# A nanobody against a Pseudomonadota methyltransferase

The target, a methyltransferase or one domain of it: MTFFGVKANSVVVDVEEHRGKPDQPQDPLAKLGYVRQDVAIGFAEVGGFKFVGSSEVNANPKDTKDYPGGVWTLPPSYKLGQEDHAKYEAISESDRFILKFQKP

The starting nanobody: QVQLQESGGGLVQAGGSLRLSCAASAALSEFNSLGWYRQAPGKERAAAAAAFSGGETVAADSVKGRFTISRDNAKNTVYLQMNSLKPEDTAVYYCAALRIGDEITRYWGQGTQVTVSS

In silico complex, binder last:
Amino acid sequence: MTFFGVKANSVVVDVEEHRGKPDQPQDPLAKLGYVRQDVAIGFAEVGGFKFVGSSEVNANPKDTKDYPGGVWTLPPSYKLGQEDHAKYEAISESDRFILKFQKP
Amino acid sequence: QVQLQESGGGLVQAGGSLRLSCAASAALSEFNSLGWYRQAPGKERAAAAAAFSGGETVAADSVKGRFTISRDNAKNTVYLQMNSLKPEDTAVYYCAALRIGDEITRYWGQGTQVTVSS
Repeated sequence: MTFFGVKANSVVVDVEEHRGKPDQPQDPLAKLGYVRQDVAIGFAEVGGFKFVGSSEVNANPKDTKDYPGGVWTLPPSYKLGQEDHAKYEAISESDRFILKFQKP
Repeated sequence: QVQLQESGGGLVQAGGSLRLSCAASAALSEFNSLGWYRQAPGKERAAAAAAFSGGETVAADSVKGRFTISRDNAKNTVYLQMNSLKPEDTAVYYCAALRIGDEITRYWGQGTQVTVSS
């Protein structure tokens, strides 16, 4: 559904987050940068958003989510600099989900 | 496959209370999230409250402070305590659960009607 009217009240948002492990507690502050997908969906839904779709285009099963610098250890940030750089280059970017929501 | 069965709905006067129950055919520890959704007449189904593995709960602003989600693991049952009910809380209430490993697709109950009269 596409709105072009200046006075439309609908809001469409895309949310991309670093996928937290689904069987681990969610850190409420996400200090290591990972967010569980179900938590992201749940928070948006109780906030009045409608979940309308998702994409796995940025999924990465090599992401072990256990790095000393949190998710920023991985490319493109490389928080640890040259430390184990080849290892993190081989993993590539984090495992991410993309969610689409619409507020009615 | 998981089955969810809601109960506890009914007719209640405004200001009153109800407790909804959702019996699951599997241990509650198999789910990442458990939630209550409601569908008022002529409206889309909307989230009211959710509980996540790890203990965090959230609630919609319209019910915050009035509705509390809880669980009894021994009975494989999730509850929604609804206090200070208003006529606008009238809806079919659905229990939903997301199994660990299934990050989007939920199991749904059949729904239970709650009617709040003024």

The site centers on a helical stretch of the target that presents Gln37, Asp38, Val39, Ile41, Gly42, Phe43, Glu45 and Val46. Beside it lie a loop carrying Pro22 to Gln26, the loop residue Arg36, and a strand bearing Phe51. The nanobody meets this surface with its three CDR loops and part of its framework. Residues are numbered sequentially along each chain, without an antibody numbering scheme.

All structures and effects on binding described here come from computation, not experiment. Each variant is built on the running best and compared with it.

## CDR2 and CDR3

What happens when we change the binder's alanine 59 to phenylalanine? The variant ranks about the same, and the starting design stays. Ala59, in CDR2, only grazes the target's Val46, and the much larger ring does no more. Elsewhere, the binder's Glu103 comes near the like-charged Glu56 of the target. Extra hydrophobic bulk seems to offer little where it finds no surface to cover.

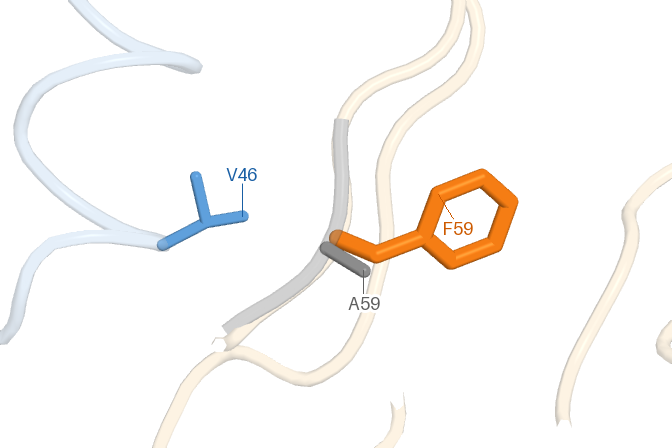
Alanine 59 to phenylalanine near the target's Val46, with the old side chain in gray, the new one in orange and target residues in blue. The close-ups each come from a single predicted structure, whose polar contacts are dashed; the text follows the consensus of the predictions, so the two can differ.

And if glutamate 103, in CDR3, goes to leucine? This ranks worse. Glu103 forms a salt bridge with the target's Arg19 and rests against its Gln37. Leucine keeps the Gln37 contact but has no charge to offer the arginine, which probably explains the cost. The binder's Phe52 also loses touch with the target's Phe43.

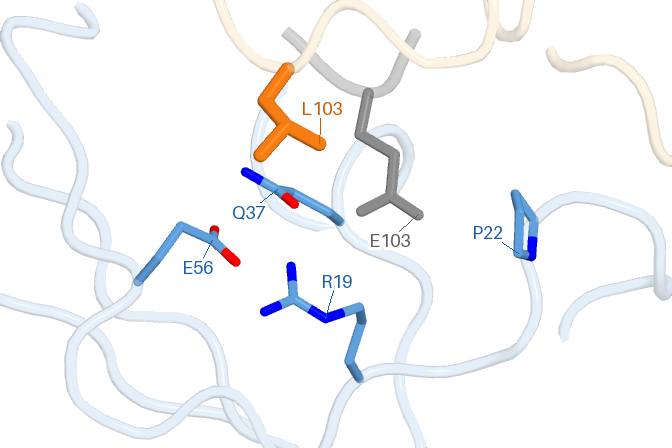
Glutamate 103 to leucine, with the target's Arg19, Pro22, Gln37 and Glu56.

How does the design take phenylalanine 52 to isoleucine together with isoleucine 100 to tryptophan? It ranks far worse, and no reliable complex is predicted. Phe52, in CDR2, lies across the target's Asp38, Val39, Gly42 and Phe43, while Ile100, in CDR3, has no consistent contact. Removing the ring or crowding CDR3 could be responsible, and this variant cannot separate the two.

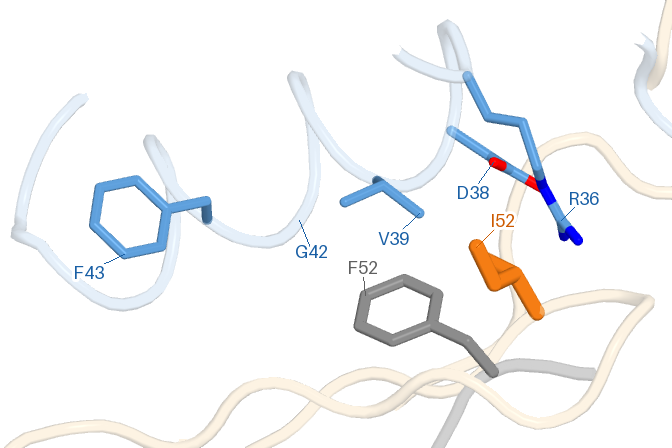
Phenylalanine 52 to isoleucine, with the target's Arg36, Asp38, Val39, Gly42 and Phe43.

What about serine 53 to proline, paired with glutamate 103 to glycine? The pair ranks far worse, leaving the binder's placement uncertain. Ser53, in CDR2, hydrogen bonds to the target's Arg36, and proline has no hydroxyl and restricts the backbone. Glycine gives up the side chain that meets the target's Arg19 and Gln37. Either substitution, or both, may be to blame.

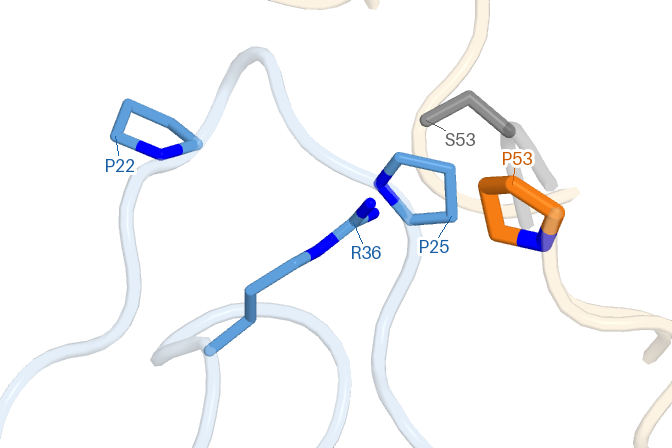
Serine 53 to proline, with the target's Pro22, Pro25 and Arg36.

## The surface around the target's Asp38

Suppose we change serine 33, in CDR1, to arginine? The result ranks far worse, with no dependable pose. Ser33 makes only glancing contact with the target's Asp38. A positive charge beside an aspartate looks attractive, but arginine is long and may have no room between the binder and the helix.

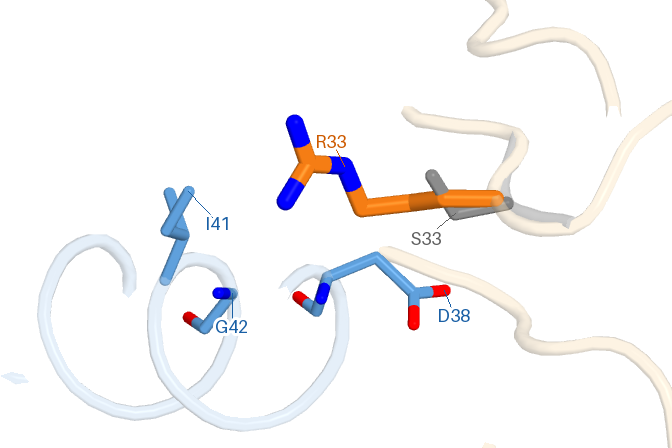
Serine 33 to arginine, laid onto the earlier design's pose, with the target's Asp38, Ile41 and Gly42.

What does leucine 98 to phenylalanine do in CDR3? It ranks better and becomes the running best. Leu98 sits against the target's Asp38, whereas the ring reaches its Ile41 and Phe51, plausibly more suitable partners for a nonpolar side chain. The neighbors adjust too: the binder's Ile100 now packs against the target's Gln37 and Asp38, and its Tyr37 against the target's Glu45. The gain may owe something to these shifts, and it comes despite a lost hydrogen bond between the binder's Asn32 backbone and the target's Arg36.

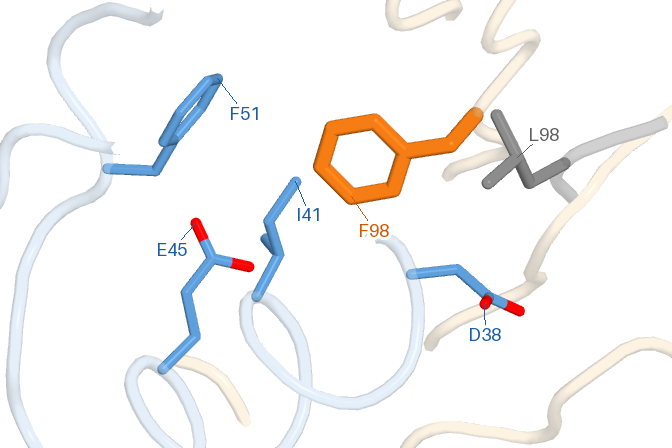
Leucine 98 to phenylalanine, with the target's Asp38, Ile41, Glu45 and Phe51.

## The face of the helix

Where do phenylalanine 52 to tryptophan and arginine 106 to tyrosine take us together? The variant ranks far worse and cannot be placed with confidence. Phe52 here covers the target's Asp38, Val39 and Gly42, and tryptophan may be too large for that spot. Meanwhile Arg106, in CDR3, gives up a salt bridge with the target's Glu45. This pair alone cannot tell us which matters.

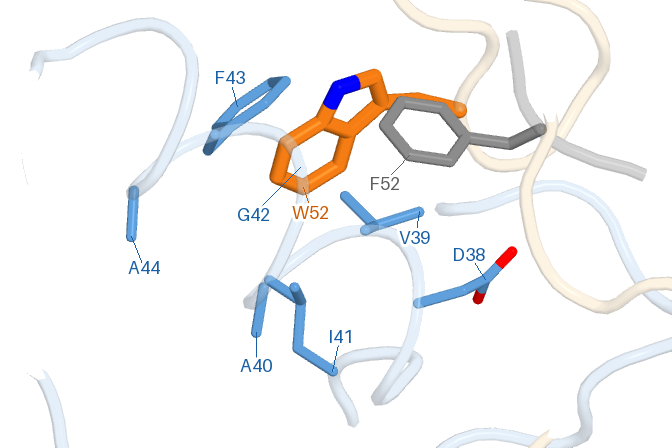
Phenylalanine 52 to tryptophan, laid onto the earlier design's pose, with the target's helix from Asp38 to Ala44.

How about phenylalanine 52 to arginine? That ranks worse, and the binder shifts on the target. Arg52 leaves the helix and merely brushes the target's Pro28. The binder's Asn32 and Ser33 find new hydrogen bonds, but its Ser53, Glu56 and Ile100 lose their holds on the target's Arg36, Gln26 and Gln37, respectively. A flexible, charged side chain seems a poor match for the largely nonpolar patch the ring covered.

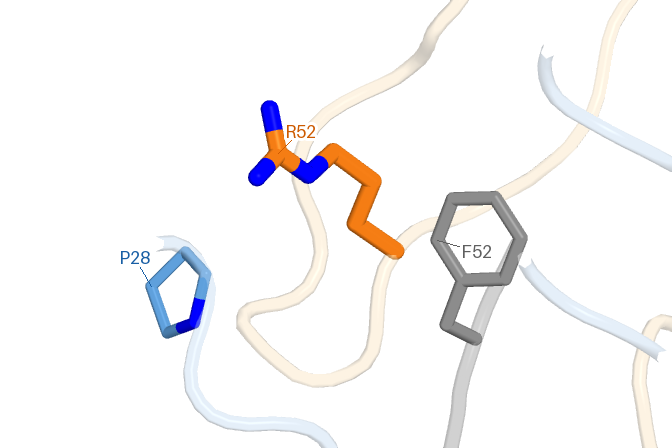
Phenylalanine 52 to arginine, with the old binder laid onto the new pose and the target's Pro28 drawn.

Then what of phenylalanine 52 to isoleucine on its own? It also ranks worse, so Phe52 stays. Isoleucine still meets the target's Asp38 and Val39 but no longer reaches Gly42. Glycine leaves an open patch on a helix where a flat ring can lie close, which suggests that shape matters here as well as hydrophobicity.

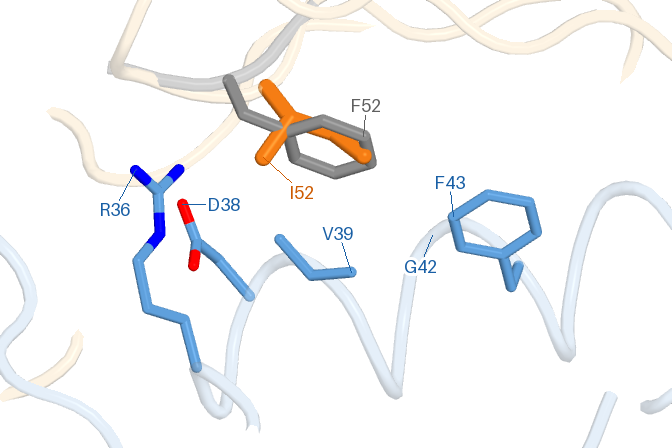
Phenylalanine 52 to isoleucine, with the target's Arg36, Asp38, Val39, Gly42 and Phe43.

What follows from asparagine 32 to aspartate with serine 33 to alanine, both in CDR1? The design ranks far worse, and no trustworthy pose emerges. Asn32 lies against the target's Asp38, so an aspartate would bring two negative charges together. That is a plausible cause, but Ser33 loses its hydroxyl beside the same target residue, and neither substitution is tested alone.

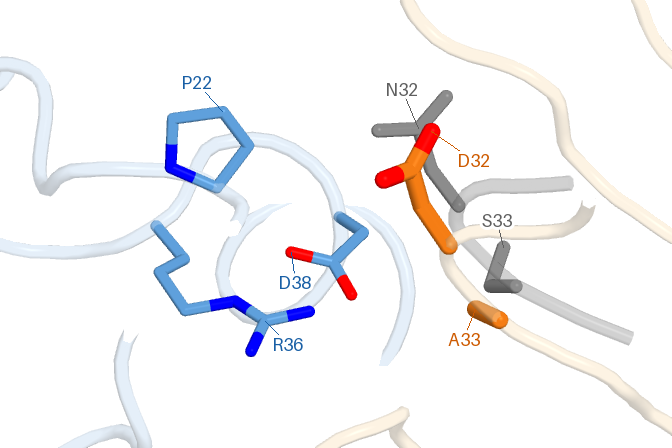
Asparagine 32 to aspartate and serine 33 to alanine, with the target's Pro22, Arg36 and Asp38.

And arginine 106 to tyrosine by itself? This variant ranks better and takes over as the running best. Tyrosine replaces the salt bridge to the target's Glu45 with a hydrogen bond, and packs against both Glu45 and Phe51. The binder's Val58, Phe98 and Ile104 gain contacts with the target's Gly42, Asp38 and Ile41, respectively, although its Ser53 loses the hydrogen bond to Arg36. A ring with a polar tip appears to suit a spot where an acid adjoins an aromatic residue. We can also infer that Trp52, alone or in combination, caused the earlier pair's poor showing.

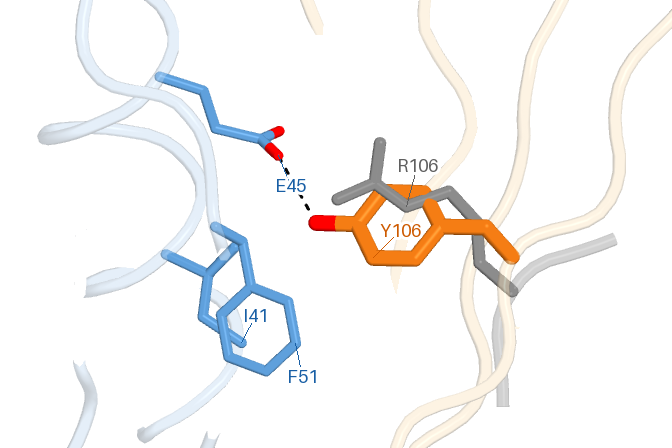
Arginine 106 to tyrosine, with the target's Ile41, Glu45 and Phe51.

## CDR2 and the target's loops

What comes of serine 53 to lysine together with glycine 54 to glutamine? The pair ranks better, and both are carried forward. In the preceding design, these residues only skim the target's Arg36. Lys53 makes no lasting contact, but Gln54 reaches across to the target's Asp23, Gln24 and Arg36. The contacts point toward the glutamine, though a double substitution cannot prove it.

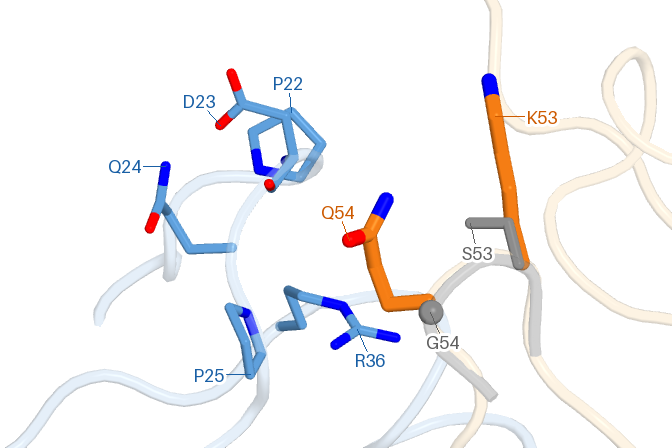
Glycine 54 to glutamine and serine 53 to lysine, with the target's Pro22 to Pro25 and Arg36.

So what if we return glutamine 54 to glycine and leave Lys53 in place? The variant ranks worse, and Gln54 is kept. Position 54 loses its contacts with the target's loops, and a new hydrogen bond from the Lys53 backbone to the target's Arg36 does not compensate. This isolates a contribution from the glutamine, whose length and neutral amide probably fit this polar surface of mixed charge.

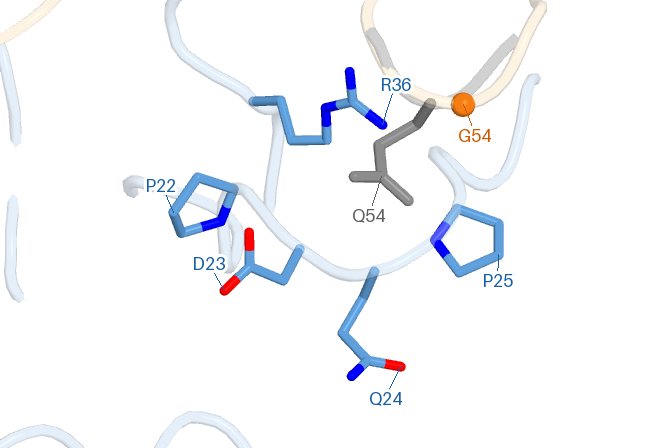
Glutamine 54 to glycine, with the target's Pro22 to Pro25 and Arg36.

What happens if the binder's glutamate 56 goes to alanine? It ranks far worse, and the modelled complex becomes unreliable. This CDR2 glutamate forms a salt bridge with the target's Arg36 and a hydrogen bond with the backbone of its Gln26. Alanine can do neither, so the acid likely anchors this side of the interface.

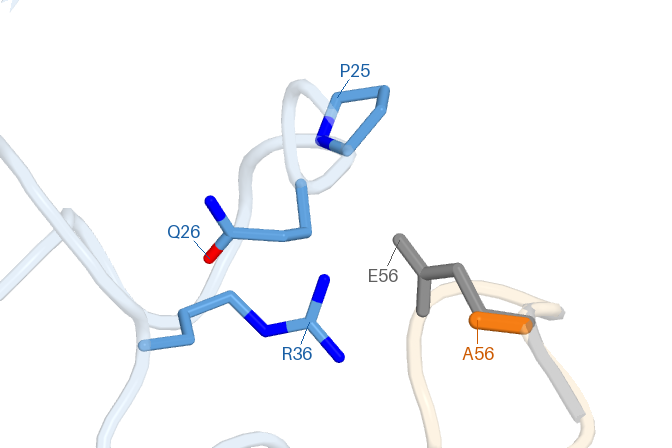
Glutamate 56 to alanine, laid onto the earlier design's pose, with the target's Pro25, Gln26 and Arg36.

## CDR3 beside the target's Ile41 and Glu45

How does the design respond to returning phenylalanine 98 to leucine? It ranks about the same, and the running best keeps Phe98. The ring now touches the target's Asp38 and Ile41, and leucine retains the Ile41 contact. Why has the earlier advantage faded? Perhaps because the binder's Tyr106 now covers the target's Phe51, which Phe98 once reached. A substitution's value can depend on its neighbors.

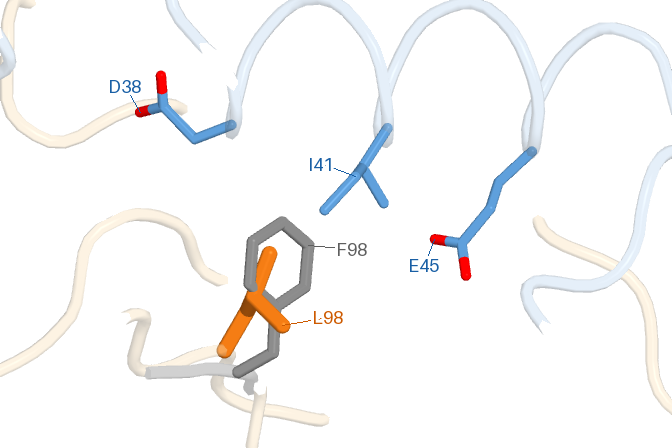
Phenylalanine 98 to leucine, with the target's Asp38, Ile41 and Glu45.

And tyrosine 106 to glutamine? This ranks far worse. Glutamine loses the hydrogen bond and packing with the target's Glu45 and scarcely reaches its Phe51. The binder's Val58 and Phe98 also lose contacts along the helix, while its Gln54 gains a hydrogen bond to the target's Pro22 backbone. Polarity alone seems insufficient: arginine pairs with Glu45 and tyrosine engages both Glu45 and Phe51, but glutamine holds neither well.

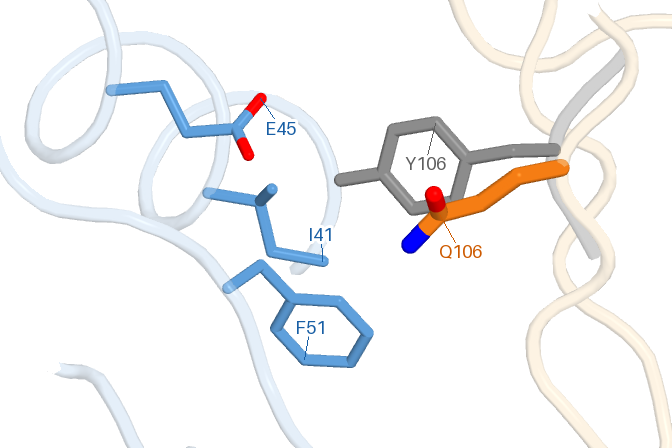
Tyrosine 106 to glutamine, with the target's Ile41, Glu45 and Phe51.

## The whole interface

The best design overall carries serine 53 to lysine, glycine 54 to glutamine, leucine 98 to phenylalanine and arginine 106 to tyrosine. It ranks far better than the start, and its interface is predicted with confidence.

Its sequence: QVQLQESGGGLVQAGGSLRLSCAASAALSEFNSLGWYRQAPGKERAAAAAAFKQGETVAADSVKGRFTISRDNAKNTVYLQMNSLKPEDTAVYYCAAFRIGDEITYYWGQGTQVTVSS

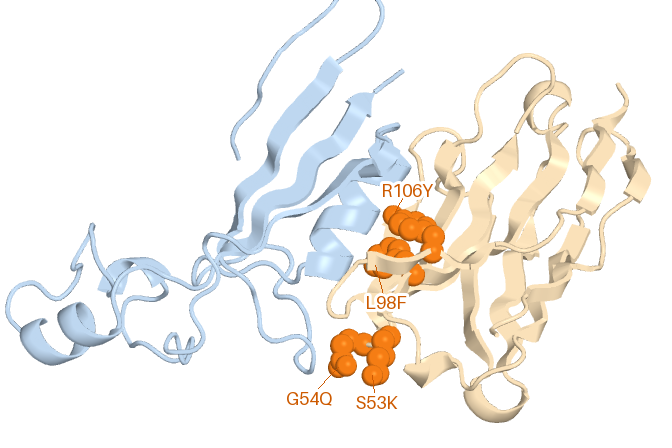
The final complex, with the target in pale blue, the binder in pale orange and the side chains that differ from the start as orange spheres.

What, then, does this target want? The predictions favor a binder that covers the helix with well-fitted rings and holds the adjacent loops with polar side chains. On the helix, that means phenylalanine at binder position 52, over the target's Val39 and Gly42, and tyrosine at 106, joining the target's Glu45 and Phe51. Position 98 suits a hydrophobic residue against the target's Ile41, with leucine and phenylalanine about equal in the later design. The binder's Tyr37, Ala47, Val58, Ile100 and Ile104 supply surrounding packing.

At the loops, the predictions favor glutamate at binder position 56, paired with the target's Arg36, and glutamine at 54. Lys53 has no demonstrated benefit of its own. Glutamate is preferred to leucine at 103 in the starting design, although its salt bridge is not among the final contacts.

They argue against isoleucine, arginine and probably tryptophan at binder position 52, arginine at 33, glutamine at 106, and stripping the side chains from 54 or 56. Less certainly, they warn against an acid at 32, where it would face the target's Asp38.